# Side-chain swaps in a minibinder against YhbY

The target is YhbY, an RNA-binding protein from Bacillota. Its site spans two helices and neighboring loops, where hydrophobic side chains lie among charged, mostly acidic ones.

Target sequence, possibly one domain of the protein: MKIKKENKMLTGKQKQYLKGIASKFPAVVQIGKNGIEESVIESIFNALKARELIKVKINQNSVEDINNTAKFLSEKLSCELVQVIGRNCILFNQKKEKSHYELP

Starting binder, 86 residues: DRTRRQLRAAKRNARRLERRLLRELQREGLSPADRRRARALIRRLQQLEQQEGDDATRLRRYRRVIQATVGFLFDLKRRRAAEAQQ

Here is the predicted structure of the unmutated complex.
Amino acid sequence: MKIKKENKMLTGKQKQYLKGIASKFPAVVQIGKNGIEESVIESIFNALKARELIKVKINQNSVEDINNTAKFLSEKLSCELVQVIGRNCILFNQKKEKSHYELP
Amino acid sequence: DRTRRQLRAAKRNARRLERRLLRELQREGLSPADRRRARALIRRLQQLEQQEGDDATRLRRYRRVIQATVGFLFDLKRRRAAEAQQ
């Protein structure tokens, strides 16, 4: 399955808006010592569908590099990478209808 | 050092993924295209052990092939779920 990306790139203002909201979120998915796995990607995919804006943490014991992994997830899931902070990345994929978010 | 530990873990992950792909090839229902891609990924995983370079360079190569493999397995899982719903 492929997720078709139809979004324009987020502006800097939009990223700052989403960053401010997501800064308070707990990570909904954590990537642990076994690194990225298909079940982990599926969990992230489902969380994006449900919540649109999520935080993913790469635990310090993971073999994964945060920047490399964030890029992979954004490309694989056709979502926007809002920010990388420490070992967290914030991902966004807005619903076309009934979105929880109004972007500035 | 941390890079050496991460490279050892990446090698274990690559071997695990190779075995997983070999098991997938034994299953009925893989399309010819998926069989070709699974075999290509197996070749790439096997080639990682033969490549030279410092630990950091080798780790980056492992991560790239691991990501391609995990991405393929995710796509396959999603397609099977969609087919089961038909």
């Amino acid at each position: 399955m492929k997720i078709k990306k139809e979004n324009k790139m987020l502006t800097g203002k939009q990223k700052q808006y989403l960053k401010g909201i997501a800064s308070k979120f707990p990570a909904v998915v954590q990537i642990g010592k076994n690194g990225i796995e298909e079940s982990v990607i599926e969990s992230i995919f489902n969380a994006l569908k449900a919540r649109e804006l999520i935080k993913v943490k790469i635990n310090q014991n993971s073999v994964e590099d945060i920047n490399n992994t964030a890029k992979f997830l954004s490309e694989k899931l056709s979502c926007e990478l809002v920010q990388v902070i420490g070992r967290n990345c914030i991902l966004f994929n807005q619903k076309k209808e009934k979105s929880h978010y109004e972007l500035p | 050092d941390r890079t050496r530990r991460q490279l050892r873990a990446a090698k274990r992950n690559a071997r695990r993924l190779e075995r997983r792909l070999l098991r997938e090839l034994q299953r009925e229902g893989l399309s010819p295209a998926d069989r070709r891609r699974a075999r290509a990924l197996i070749r790439r995983l096997q080639q990682l052990e033969q490549q030279e370079g410092d630990d950091a360079t080798r780790l980056r190569r492992y991560r790239r092939v691991i990501q391609a493999t995990v991405g393929f397995l995710f796509d396959l899982k999603r397609r099977r779920a969609a087919e089961a719903q038909q």

All structures here are predictions, and every outcome is computed from their interfaces rather than measured.

Initially, binder helix 3 lies across the target's Ile41, Phe45 and Phe72, while helix 1 reaches the target's Asn34, Glu38 and Ser62. Swaps are always in the binder, and each variant builds on the running best, at first the starting design.

## Variant 1: Arg16Tyr, Arg63Met, Arg78Ile

Arg16 in helix 1 grazes target Asn34. In helix 3, Arg63 hydrogen-bonds to the target's Val63 backbone and touches its Asp65, while Arg78 rests on target Phe45.

The modelled interface deteriorates sharply. Tyr16 skims target Glu38, and Met63 and Ile78 meet target Val63 and Phe45. Methionine cannot supply arginine's hydrogen bond, which may contribute, along with bonds lost elsewhere.

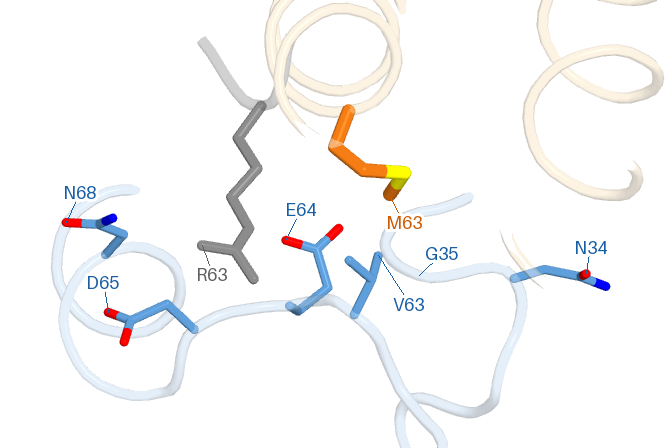
Arg63Met near target Val63 and Asp65, with the old side chain gray, the new one orange and target residues blue. Here and below, any dashes link polar atoms that lie close in one sampled model; a bond that most other predictions lack is treated as absent in the text.

## Variant 2: Ala9Gln, Phe74Gly, Asp75Pro

Ala9 in helix 1 brushes target Val63. In helix 3, Phe74 nestles among target Glu38, Ile41, Glu42, Phe45 and Leu77, and Asp75 forms a salt bridge with target Lys76.

This set is computed to be highly unfavorable, and the binder cannot be placed reliably. Losing the ring and putting glycine and proline into a helix are both plausible causes.

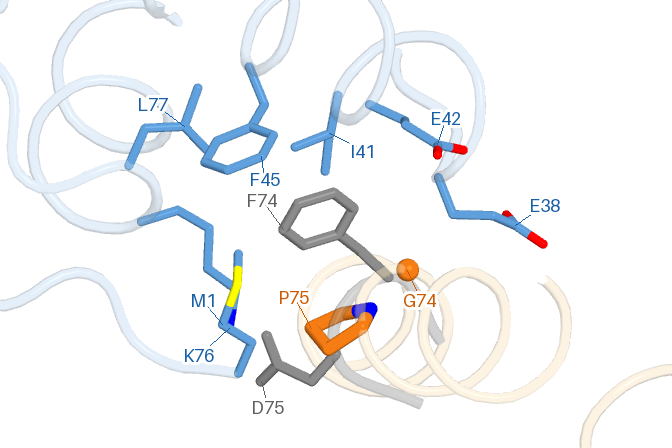
Phe74Gly and Asp75Pro, overlaid on the earlier pose, near target Ile41, Phe45 and Lys76.

## Variant 3: Gly71Ala

Gly71 in helix 3 only just reaches target Phe72 and Lys76.

The prediction is essentially unchanged, so the swap is not kept. The added methyl sits against both residues, apparently fitting without adding much.

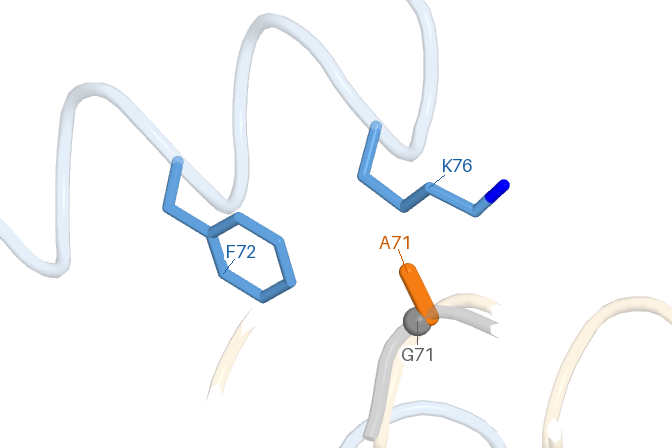
Gly71Ala beside target Phe72 and Lys76.

## Variant 4: Gln67Met, Gly71Tyr, Asp75Phe, Arg79Val

Along helix 3, Gln67 hydrogen-bonds to target Asn68 and touches target Phe72, Gly71 and Asp75 face target Lys76, and Arg79 has no lasting partner.

A large deterioration follows in the model. The binder shifts, with Tyr71 and Phe75 reaching the target's N-terminus. The Asp75 salt bridge and several hydrogen bonds vanish, suggesting that hydrophobic bulk replaces these polar links poorly.

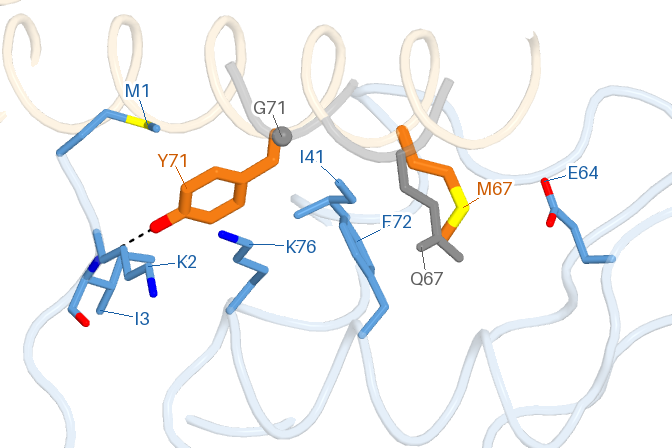
Gly71Tyr and Gln67Met with target Met1, Lys2, Ile3, Phe72 and Lys76.

## Variant 5: Glu28Ser, Gln67Asn, Asp75Asn

Glu28, in a loop, makes no consistent contact. Gln67 engages target Asn68 and Phe72, and Asp75 pairs with target Lys76.

The swaps are computed to be strongly unfavorable. Asn67 bonds to target Glu64 in a shifted pose, while neutral Asn75 hardly reaches target Lys76. The missing salt bridge and lost bonds to the target's backbone may be responsible.

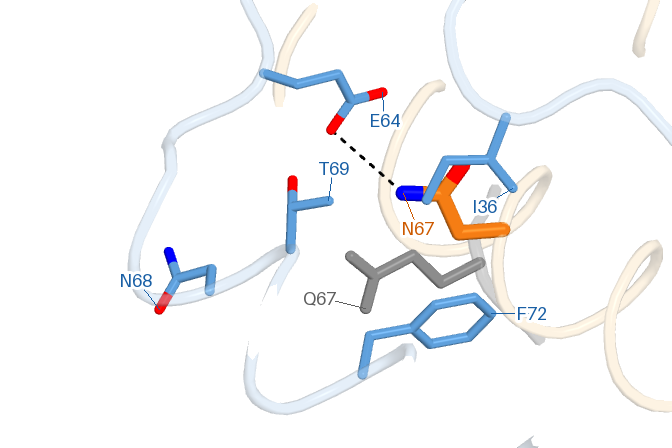
Gln67Asn among target Ile36, Glu64, Asn68 and Phe72.

## Variant 6: Asn13Ser

Asn13 in helix 1 hydrogen-bonds to the backbone of target Asn34.

The modelled interface holds level, and the running best stands. The shorter serine loses the bond, which therefore seems dispensable.

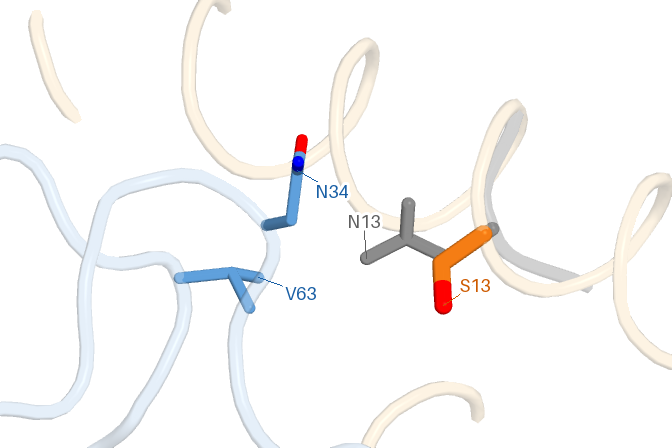
Asn13Ser near target Asn34 and Val63.

## Variant 7: Asn13Ser, Leu73Ala, Arg78Gln

Asn13 bonds to target Asn34, while Leu73 and Arg78 in helix 3 lean on target Glu38 and Phe45.

Together the swaps are computed to be unfavorable. Ala73 and Gln78 keep those partners, but Ser13 disengages and binder Gln6 loses its hydrogen bond. Since Asn13Ser alone is neutral, the smaller helix 3 side chains, or the combination, probably carry the cost.

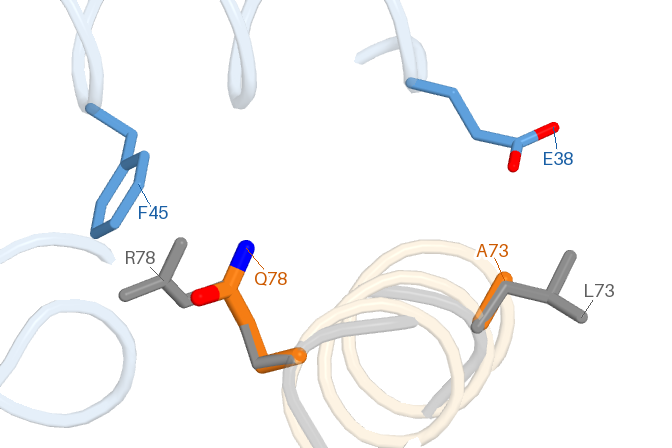
Arg78Gln and Leu73Ala by target Phe45 and Glu38, with the old binder overlaid on the new pose.

## Variant 8: Arg20Gly, Arg63His, Leu73Met, Arg78Gly

Arg20 in helix 1 forms a salt bridge with target Glu38, which Leu73 also touches. Arg63 and Arg78 engage target Val63 and Phe45.

Here the modelled interface deteriorates badly. Both glycines lose contact, and His63 and Met73 retain very little. Removing arginines likely weakens attraction to this acidic site, and glycine may loosen the helices.

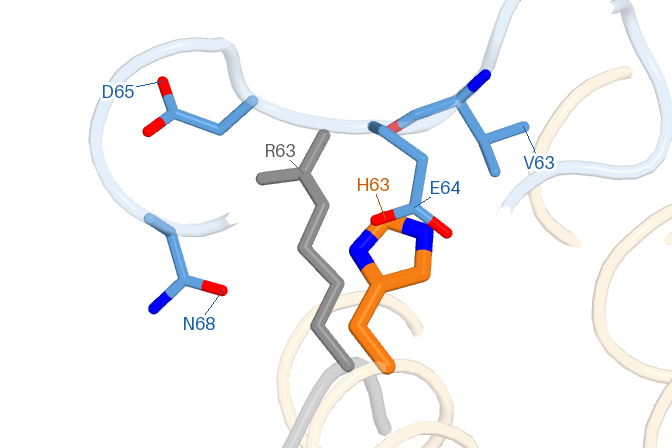
Arg63His near target Val63, Glu64 and Asp65.

## Variant 9: Gln6Lys, Ala9Thr, Ala81Lys

Gln6 in helix 1 bonds to the target's Ser62 backbone and touches target Val63, which Ala9 brushes. Ala81 in helix 3 has no regular partner.

The trio is computed to be favorable and becomes the running best. Lys6 keeps the backbone bond, Thr9 settles against target Val63, and Lys81 forms a salt bridge with target Glu42. Charge complementarity and closer packing may both help, though no swap is isolated.

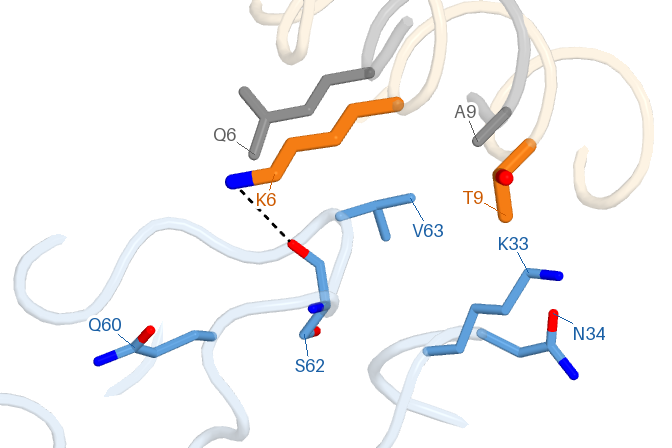
Gln6Lys and Ala9Thr near target Ser62 and Val63.

## Variant 10: Ala10Glu, Phe74Met, Lys77Glu, Lys81Met

Ala10 in helix 1 grazes target Val63. In helix 3, Phe74 occupies the hydrophobic patch, and Lys77 and Lys81 pair with target Glu42.

The computed result is very unfavorable, with no dependable placement of the binder. Charge repulsion, removal of the lysines and loss of the ring could each contribute.

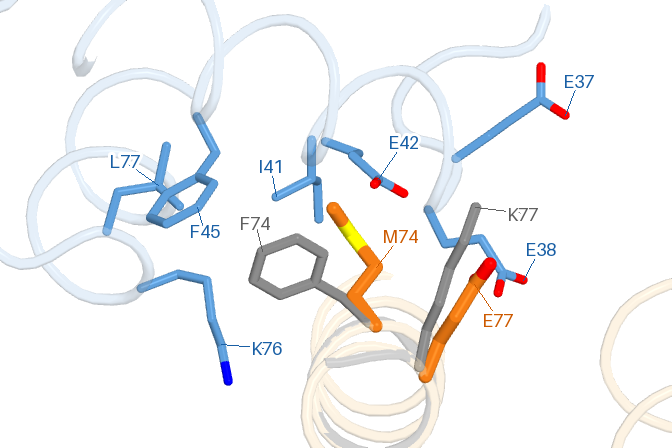
Phe74Met and Lys77Glu, overlaid on the earlier pose, near target Ile41, Glu42 and Phe45.

## Variant 11: Gln67His

Gln67 still bonds to target Asn68 and lies against target Phe72.

With this single swap the modelled interface improves, and histidine is carried forward. It contacts target Ile36, Glu64 and Phe72 and hydrogen-bonds to that glutamate. Asparagine finds similar partners in variant 5, so the ring's fit may matter, although the accompanying swaps there blur the comparison.

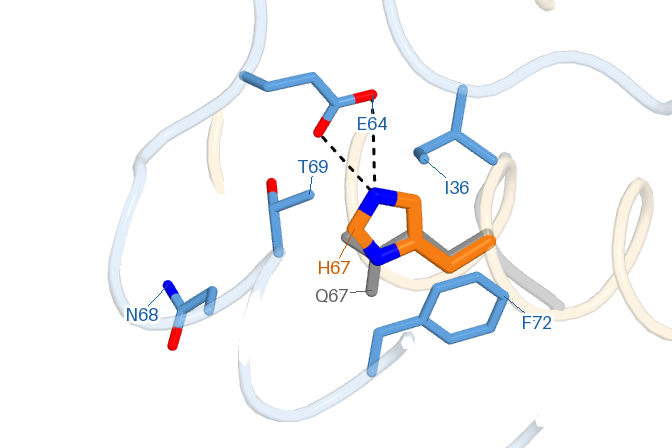
Gln67His among target Ile36, Glu64, Asn68 and Phe72.

## Variant 12: Lys6Ser, Arg16Asn, Arg20Asn

Lys6 bonds to the target's Ser62 backbone, though close to the like charge of target Arg87. Arg16 skims target Glu37, and Arg20 pairs with target Glu38.

The change is computed to be unfavorable. Ser6 retains only target Val63, and neither asparagine holds a contact. The short, neutral replacements probably lack the reach and charge these links need.

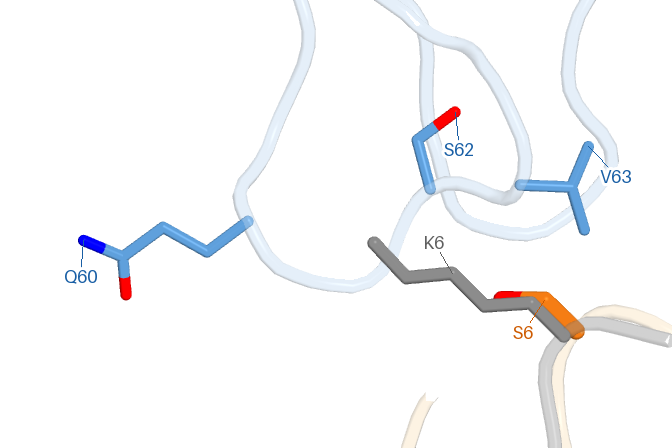
Lys6Ser beside target Gln60, Ser62 and Val63.

## Variant 13: Arg12Ala, Val70Ala, Gly71Ala, Arg78Gln

Arg12 in helix 1 has no stable partner. Val70 in helix 3 touches target Ile36, Glu37, Glu38 and Ile41. Gly71 brushes target Phe72 and Lys76, and Arg78 meets target Phe45.

The modelled interface improves, and all four swaps join the running best. Ala70 keeps only target Glu37, Ala71 rests against target Phe72 and Lys76, and Gln78 makes glancing contact. Binder Thr9, Asn13 and Lys77 gain packing. A smaller residue at 70 may let the helices settle, but the contacts do not single out a cause.

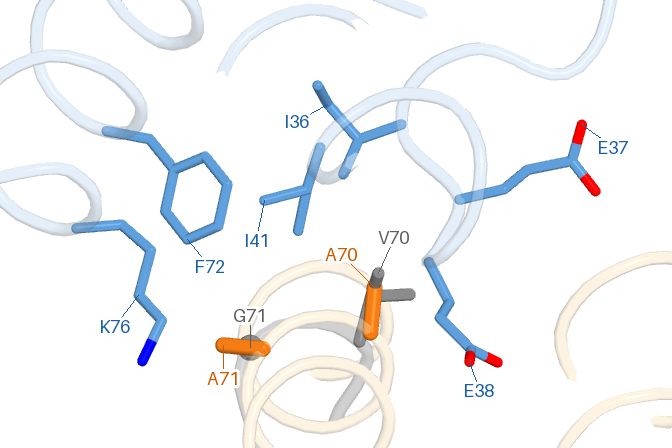
Val70Ala and Gly71Ala near target Glu37, Ile41, Phe72 and Lys76.

## Variant 14: Phe74Pro

Phe74 now contacts target Ile41, Glu42, Phe45, Lys76 and Leu77.

Proline is computed to be severely unfavorable, leaving no trustworthy pose. It removes the aromatic ring and probably distorts helix 3, effects this swap cannot separate.

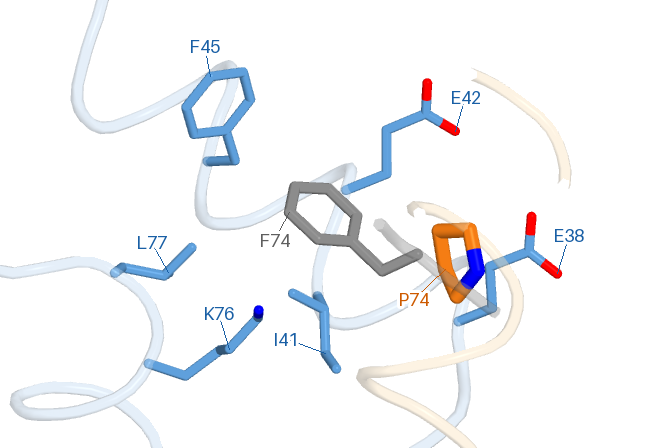
Phe74Pro, overlaid on the earlier pose, near target Ile41, Phe45 and Leu77.

## Variant 15: Asn13Ser, Ala71Gly, Leu73Val

Asn13 bonds to target Asn34, Ala71 touches target Phe72 and Lys76, and Leu73 meets target Glu38.

The computed outcome is about even, and the running best stays. Ser13 loses its bond, Val73 preserves its contact, and the Gly71 backbone bonds to target Lys76. These positions appear to tolerate modest trimming.

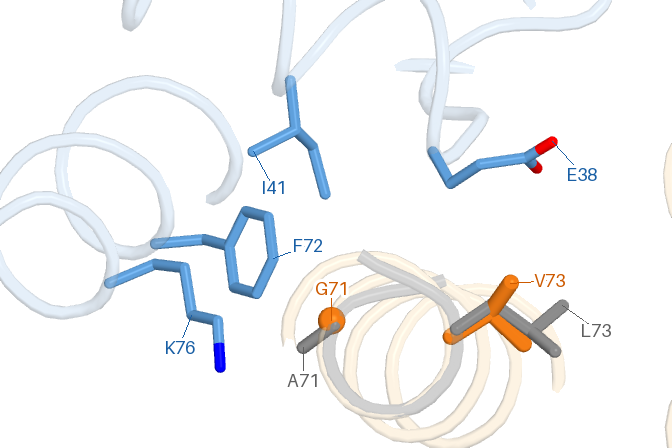
Ala71Gly and Leu73Val near target Glu38, Phe72 and Lys76.

## Variant 16: Ala71Gly

The Ala71 methyl lies against target Phe72 and Lys76.

Removing it makes little difference in the model, so alanine remains. Glycine again bonds to target Lys76 through its backbone. Together with variant 3, this suggests that Gly71Ala does not explain the gain in variant 13.

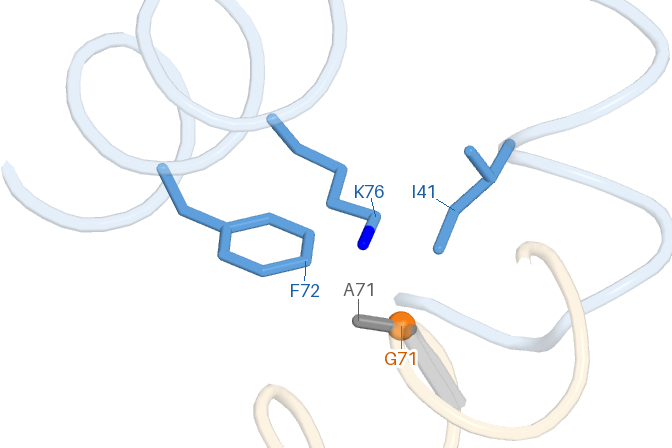
Ala71Gly beside target Ile41, Phe72 and Lys76.

## The resulting design

Variant 13 is the overall best, with a confidently predicted interface that is computed to be far more favorable than the start. It carries Gln6Lys, Ala9Thr, Arg12Ala, Gln67His, Val70Ala, Gly71Ala, Arg78Gln and Ala81Lys.

Final sequence: DRTRRKLRTAKANARRLERRLLRELQREGLSPADRRRARALIRRLQQLEQQEGDDATRLRRYRRVIHATAAFLFDLKQRRKAEAQQ

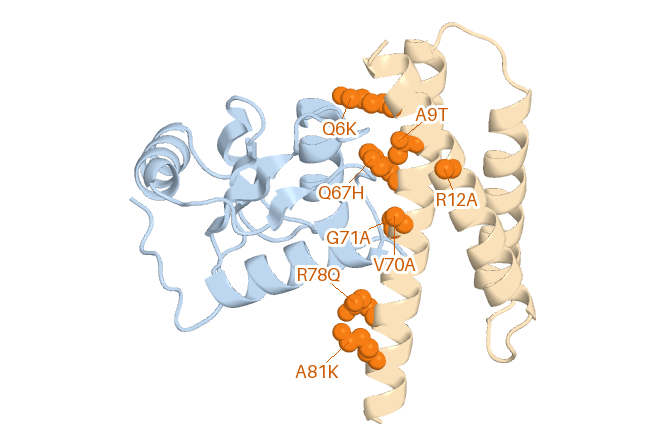
The final complex, with the target pale blue, the binder pale orange and side chains that differ from the start as orange spheres.

## What YhbY wants from a binder

The predictions favor an intact helix 3 that presents Phe74 to target Ile41, Phe45 and Leu77, and His67 to target Ile36, Glu64 and Phe72. Between them, alanine fits at 70, and alanine or glycine at 71.

Around this core, the favored designs match charges: Lys77 and Lys81 with target Glu42, Arg20 with target Glu38, and Asp75 with target Lys76. Long hydrogen-bond donors at binder positions 6 and 63 reach the backbone of the target's Gln60 to Val63 loop, with Thr9 alongside. These preferences come from grouped swaps, so each is less certain individually.

The predictions argue against proline in helix 3, and against combinations that remove the Phe74 ring, put bulky aromatics at 71 and 75, or strip the positive charges facing the target's glutamates.